Client: The target is a DsbA family protein from Pseudomonas aeruginosa: MKGLPANHSLYGDAKARWTINEYADLECPFCKVYTPRLKRWVDSHPDVNLVWRHLPQQMHGEAARHQARLVECAGIQGGAKAFWSAIDAIFAQSAGNGG

The starting minibinder is: MSEIDRLIDRLNRELAESEYGGAVRLEPHRNDAGNLVIDVIIEQPPPVPVEEVERHLDAPIQRLLDVLAEVFAEDARQ

Folding the sequences together gives this model.
Amino acid sequence: MKGLPANHSLYGDAKARWTINEYADLECPFCKVYTPRLKRWVDSHPDVNLVWRHLPQQMHGEAARHQARLVECAGIQGGAKAFWSAIDAIFAQSAGNGG
Amino acid sequence: MSEIDRLIDRLNRELAESEYGGAVRLEPHRNDAGNLVIDVIIEQPPPVPVEEVERHLDAPIQRLLDVLAEVFAEDARQ
């Protein structure tokens, strides 16, 4: 598996035994509250990692899809650190609920 | 039905019966290496302001995290 990282959406240790997949939406207030807590929990559980899986909700319209594309672009350019920094920035700037 | 399955089923029932938790569910599966993977799926949340979400979800989120810890601890005993 050569080329771009297989899983730029990964937070934590790529060799962790266990994985949590978070299926979530960048416009979702639940996700805005859940995601920082999951990340802190994963920080304290080194055998677990976290993978973000985009699930833009129809009720949030094009904003959610656009944000998912921005996060993906960041991951392609700068890997997992850039991917998760973009998620953090979007949550910090957004009030949620589609703006 | 494994103890992991029972723990997750119990949490999902509790979430589904709650006012705000029904938008979240957990689904266990194993990857190709046989390692446990937990999907946390957030769909169709009620339209609650983010300030209210933080206040109302603290306990449900902590319960979810506690169940995750218990699930992984149970898997480690194999």
């Amino acid at each position: 598996m050569k080329g771009l990282p297989a899983n730029h959406s990964l937070y934590g240790d790529a060799k962790a035994r266990w994985t949590i997949n978070e299926y979530a939406d960048l416009e979702c207030p639940f996700c805005k509250v859940y995601t920082p807590r999951l990340k802190r929990w994963v920080d304290s559980h080194p055998d677990v990692n976290l993978v973000w899986r985009h699930l833009p909700q129809q009720m949030h319209g094009e904003a959610a899809r656009h944000q998912a594309r921005l996060v993906e672009c960041a991951g392609i350019q700068g890997g997992a650190k850039a991917f998760w920094s973009a998620i953090d920035a979007i949550f910090a700037q957004s009030a949620g609920n589609g703006g | 039905m494994s103890e992991i399955d029972r723990l997750i089923d119990r949490l999902n029932r509790e979430l589904a019966e709650s006012e705000y938790g029904g938008a979240v569910r957990l689904e266990p599966h194993r990857n190709d290496a046989g390692n446990l993977v937990i999907d946390v799926i957030i769909e169709q949340p009620p339209p609650v302001p983010v300030e209210e979400v933080e206040r109302h979800l603290d306990a449900p989120i902590q319960r979810l995290l506690d169940v995750l810890a218990e699930v992984f601890a149970e898997d480690a005993r194999q």

Consultant: Every structure and outcome here is a computed prediction, with nothing measured in a laboratory.

Client: What should L65M do to target engagement?

Consultant: Probably nothing, so the starting design stays as the reference. The binder's helical Leu65 rests against target Leu38 and Trp41. Flexible methionine keeps both and also reaches Tyr34 and Arg37, without evident benefit.

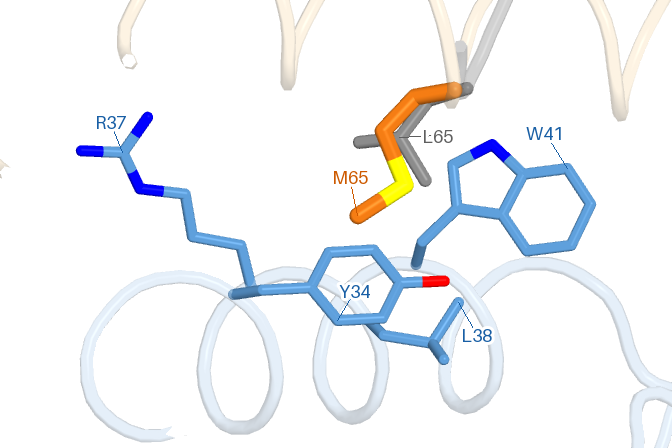
L65M, with the old side chain gray, the new one orange, and target Tyr34, Arg37, Leu38 and Trp41 blue. Only one of the repeated predictions is pictured each time, with dashes for its possible hydrogen bonds; the text follows the consensus of the predictions, so the two can differ.

Client: What does Y20I do to the interaction?

Consultant: The predicted interaction holds, and the reference stays. Isoleucine in this binder loop meets target Phe30 as tyrosine does, suggesting that the contact needs no aromatic ring.

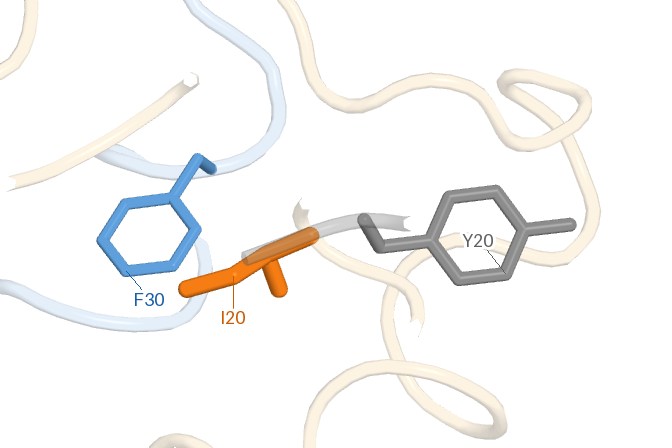
Y20I beside target Phe30.

Client: Is the L36P/V40E candidate worse at binding than the reference?

Consultant: Yes, it is predicted to be worse. Both mutations lie in the binder strand that pairs with the target's. Pro36 gains a backbone hydrogen bond to target Thr19. Glu40 keeps its backbone bonds and hydrogen-bonds to target Tyr34, but also lies against target Ile20. A charge in such greasy surroundings may be costly, though neither mutation is tested alone.

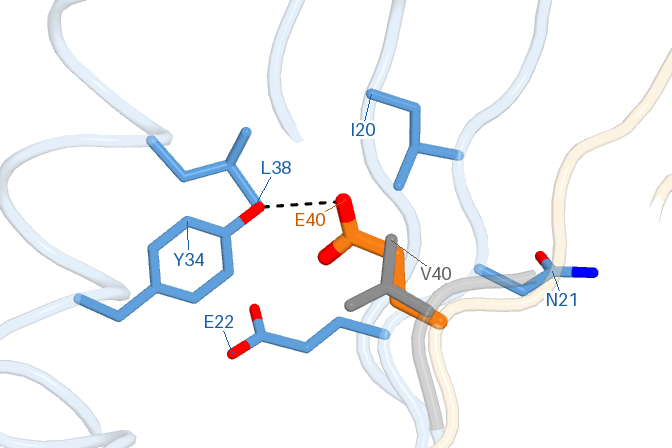
V40E among target Ile20, Asn21, Glu22, Tyr34 and Leu38.

Client: Which way does binding move with I38Y/L57F?

Consultant: Downward, in the prediction. Binder strand position 38 keeps its backbone bonds to target Thr19 and Asn21, and helix position 57 still meets target Phe30. Elsewhere, binder Asp75 loses its salt bridge to target Arg17. The larger rings may disturb the fit, but either could be responsible.

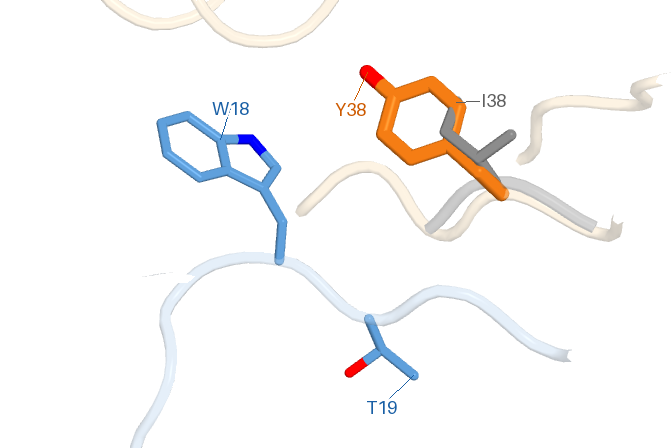
I38Y near target Trp18 and Thr19.

Client: What do you predict for engagement with Y20W/V50I?

Consultant: Probably no change, so neither is kept. Binder Trp20 still touches target Phe30, while helix position 50 loses its hold on target Pro29 and Lys32. New contacts from binder Val24 and Ile42 to Phe30 may compensate.

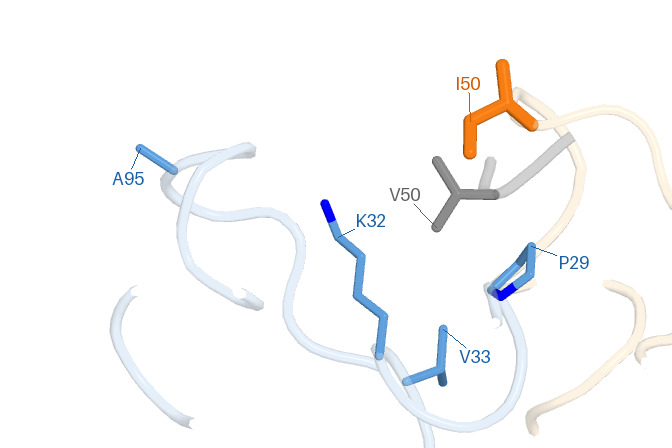
V50I with target Pro29, Lys32, Val33 and Ala95.

Client: How does N35W affect the interaction?

Consultant: Nothing notable is predicted. Either residue at this binder strand position leans on target Arg17. Neighbouring binder Leu36 gains contact with target Trp18, but the added bulk brings no evident advantage.

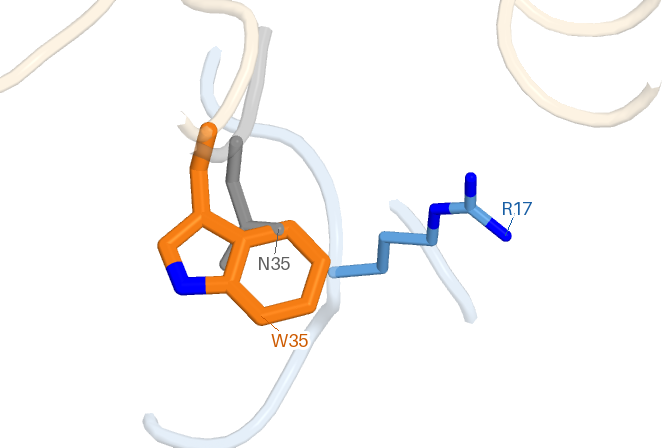
N35W beside target Arg17.

Client: Does P45L bind worse than the reference?

Consultant: No, they are predicted to be comparable. In the binder's loop, Pro45 nestles against target Cys28, Phe30, Gln57 and Met59, whereas leucine only grazes Phe30 and Met59. Binder Ile42 and Gln44 pick up those two, so the loop seems able to redistribute its contacts.

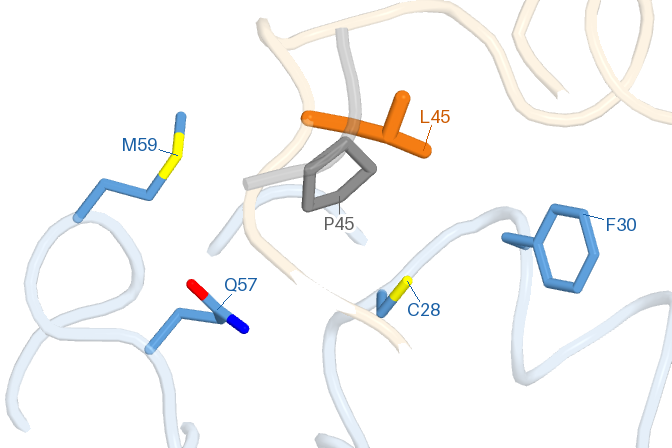
P45L with target Cys28, Phe30, Gln57 and Met59.

Client: Where does binding go with E43L/L65I?

Consultant: Predicted binding stays flat. Binder loop position 43 largely lets go of target Leu55. Binder Ile65 trades target Leu38 for Arg37 but keeps Trp41, as methionine does, which suggests that several hydrophobic shapes suit that ring.

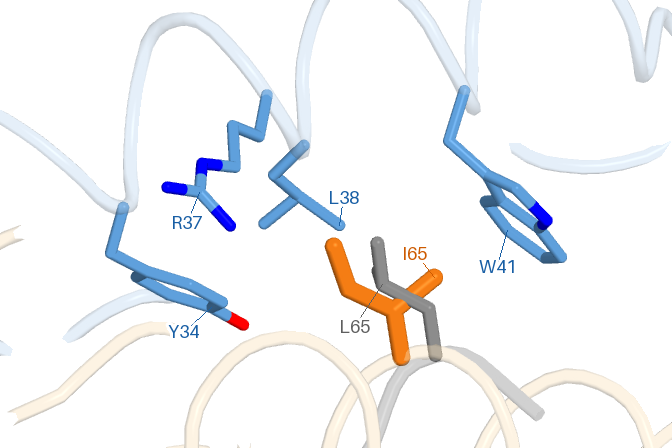
L65I with target Tyr34, Arg37, Leu38 and Trp41.

Client: What consequence should E54Q have for engagement?

Consultant: Probably none. Glutamate and glutamine at this binder helix position both touch target Val33, a nonpolar partner with no obvious use for the charge.

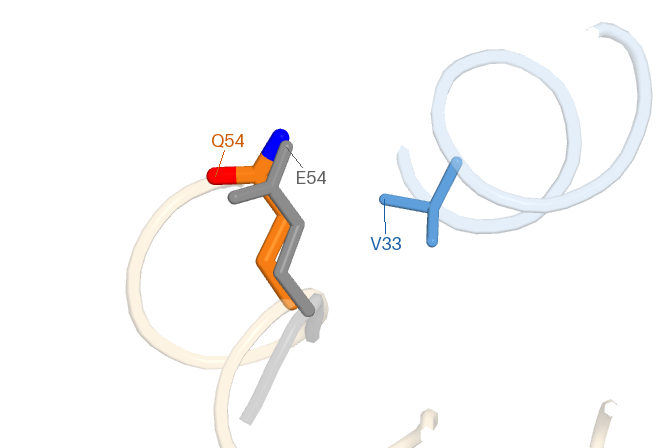
E54Q beside target Val33.

Client: Tell me what N35S/V37I does to the interaction.

Consultant: It is expected to hold. On the binder's strand, Ile37 preserves valine's contact with target Thr19, while the shorter Ser35 loses target Arg17. Binder Asp75 also loses its salt bridge and backbone hydrogen bond to Arg17, so those links appear dispensable here.

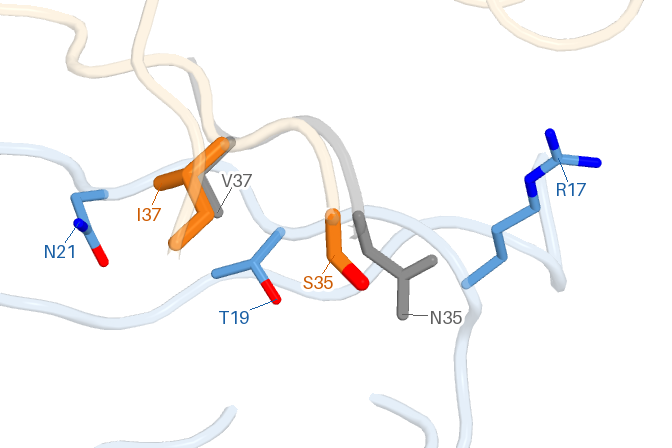
N35S/V37I with target Arg17, Thr19 and Asn21.

Client: Is L65M/D75Y a poorer binder than the reference?

Consultant: Yes, by prediction, so the starting design remains the reference. Binder Met65 still meets target Leu38 and Trp41, and L65M alone is neutral, which points toward D75Y. Near the binder helix's end, Tyr75 touches target Trp18 but gives up aspartate's hydrogen bond to it and the links to Arg17. Losing that whole polar network may be the cost.

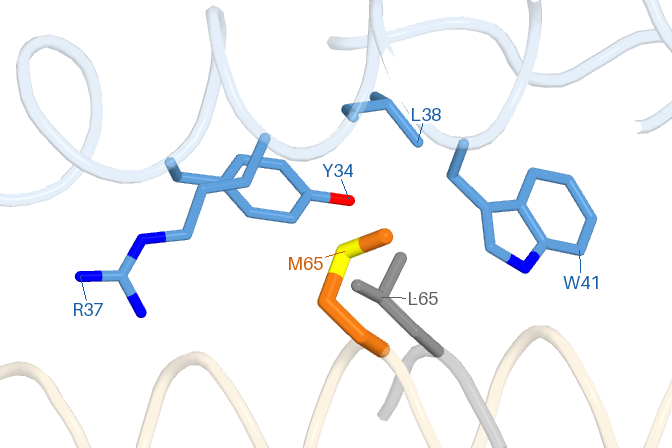
L65M among target Tyr34, Arg37, Leu38 and Trp41.

Client: In which direction does E43Q move binding?

Consultant: Upward, as modelled, and this candidate becomes the reference. Binder Gln43 touches target Leu55 just as glutamate does, and a neutral amide may suit that nonpolar neighbour better. Leucine, tried alongside L65I, brings no gain, so charge removal may not be everything. The loop's contacts also shift: binder Gln44 gains target Cys28 and Phe30, while binder Pro45 and Pro46 shed contacts.

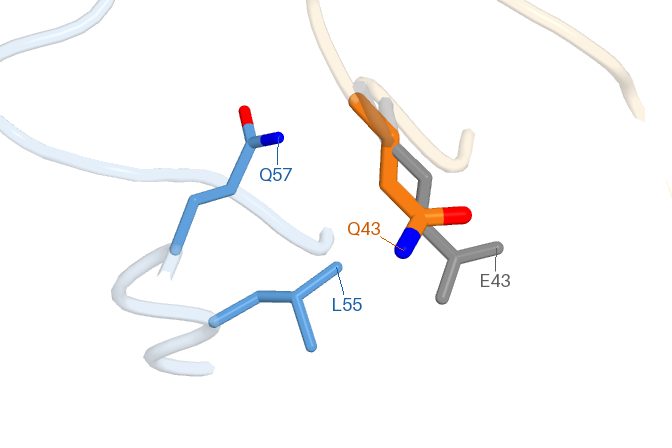
E43Q with target Leu55 and Gln57.

Client: What is your forecast for engagement with V24I/H29A?

Consultant: Probably weaker engagement, so both are dropped. In the binder's first strand, Val24 touches target Tyr34 and His29 brushes target Asn21. Neither replacement keeps a steady contact, and either loss could matter.

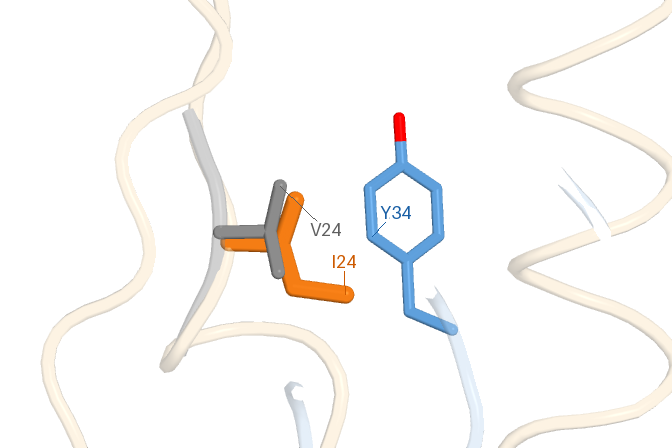
V24I near target Tyr34.

Client: What happens to the interaction with Q43E/A73E?

Consultant: It is predicted to loosen, so Gln43 stays. Binder Glu43 still meets target Leu55, but binder Gln44 loses target Cys28. Helix position 73 has no steady target contact either way. Undoing the helpful E43Q is the likely cause, though A73E may contribute.

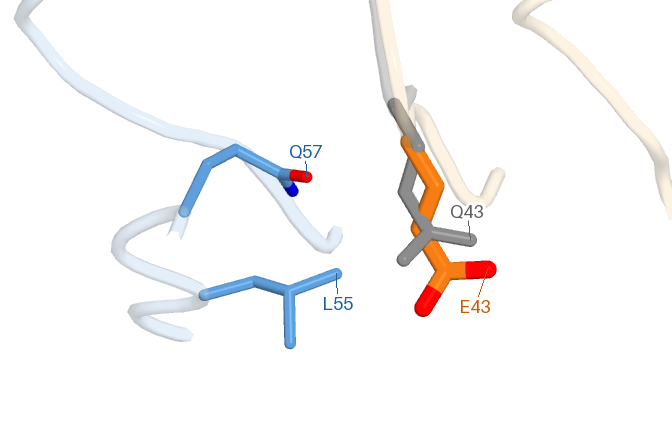
Q43E with target Leu55 and Gln57.

Client: Is A33E/P46E worse at binding than the reference?

Consultant: No, it is predicted to be better, and both mutations join E43Q in the reference. Their own contacts do not explain why: in the binder's loops, position 33 still has no steady partner and position 46 still only skims target Met59. Binder Val50 and Val53 gain target Lys32 and Val33 respectively, so the effect may be indirect, and neither mutation can take sole credit.

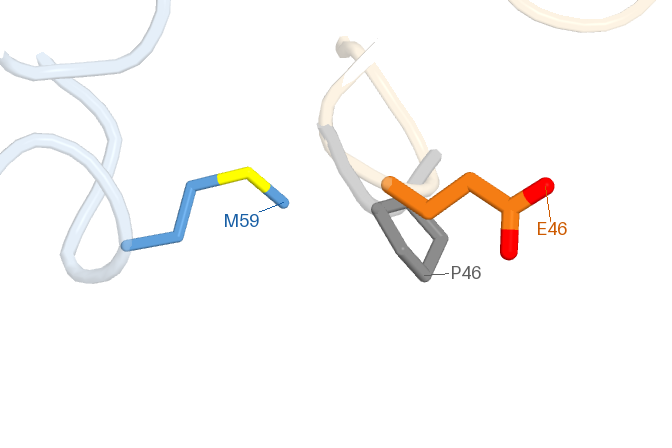
P46E near target Met59.

Client: Which way does P45E/L57T take binding?

Consultant: Nowhere; predicted binding is level and the reference stands. Binder position 45 remains marginal. The smaller Thr57 keeps target Phe30 but loses Val33 and Tyr34. New contacts, including binder Gln43 with target Gln57, may offset that.

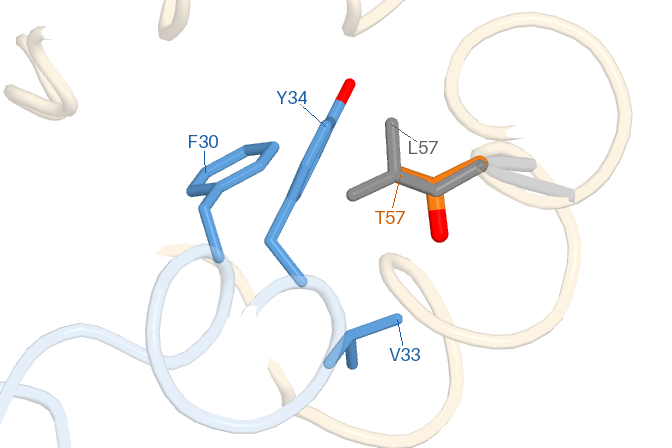
L57T with target Phe30, Val33 and Tyr34.

Client: Which design is best overall?

Consultant: The one carrying A33E/E43Q/P46E. It is predicted to bind far better than the start, with a confidently modelled interface: MSEIDRLIDRLNRELAESEYGGAVRLEPHRNDEGNLVIDVIIQQPEPVPVEEVERHLDAPIQRLLDVLAEVFAEDARQ

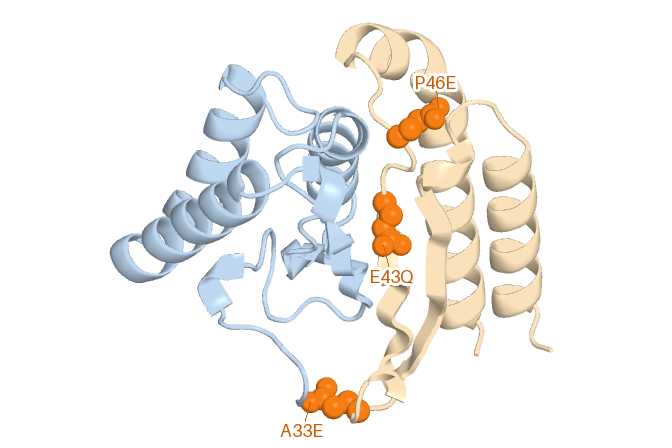
The final complex, with the target pale blue, the binder pale orange and the side chains changed by A33E/E43Q/P46E as orange spheres.

Client: What does this target want from a binder?

Consultant: The predictions favor a paired strand beside a largely hydrophobic helix face. Binder Ile38, Val40 and Ile42 make backbone hydrogen bonds along target Thr19, Asn21 and Tyr23. On the helix, binder Val53, Leu57 and Ile61 cover target Phe30, Val33 and Tyr34, while binder Leu65, Leu68 and Phe72 gather around target Trp41. Binder Asp58 and Asp75 add salt bridges to target Arg37 and Arg17, with Asp75 also bonding to Trp18.

In the binder's loops, the predictions favor neutral glutamine at 43 and, as a pair, glutamates at 33 and 46. Positions 20 and 65 accept several hydrophobic side chains, and 35 and 45 are tolerant too. They argue against tyrosine at 75 and, less certainly because the mutations come in pairs, against proline, charge or larger rings at 36, 40 and 38 respectively, phenylalanine at 57, and replacing Val24 and His29. Extra contacts alone do not reliably improve predicted binding.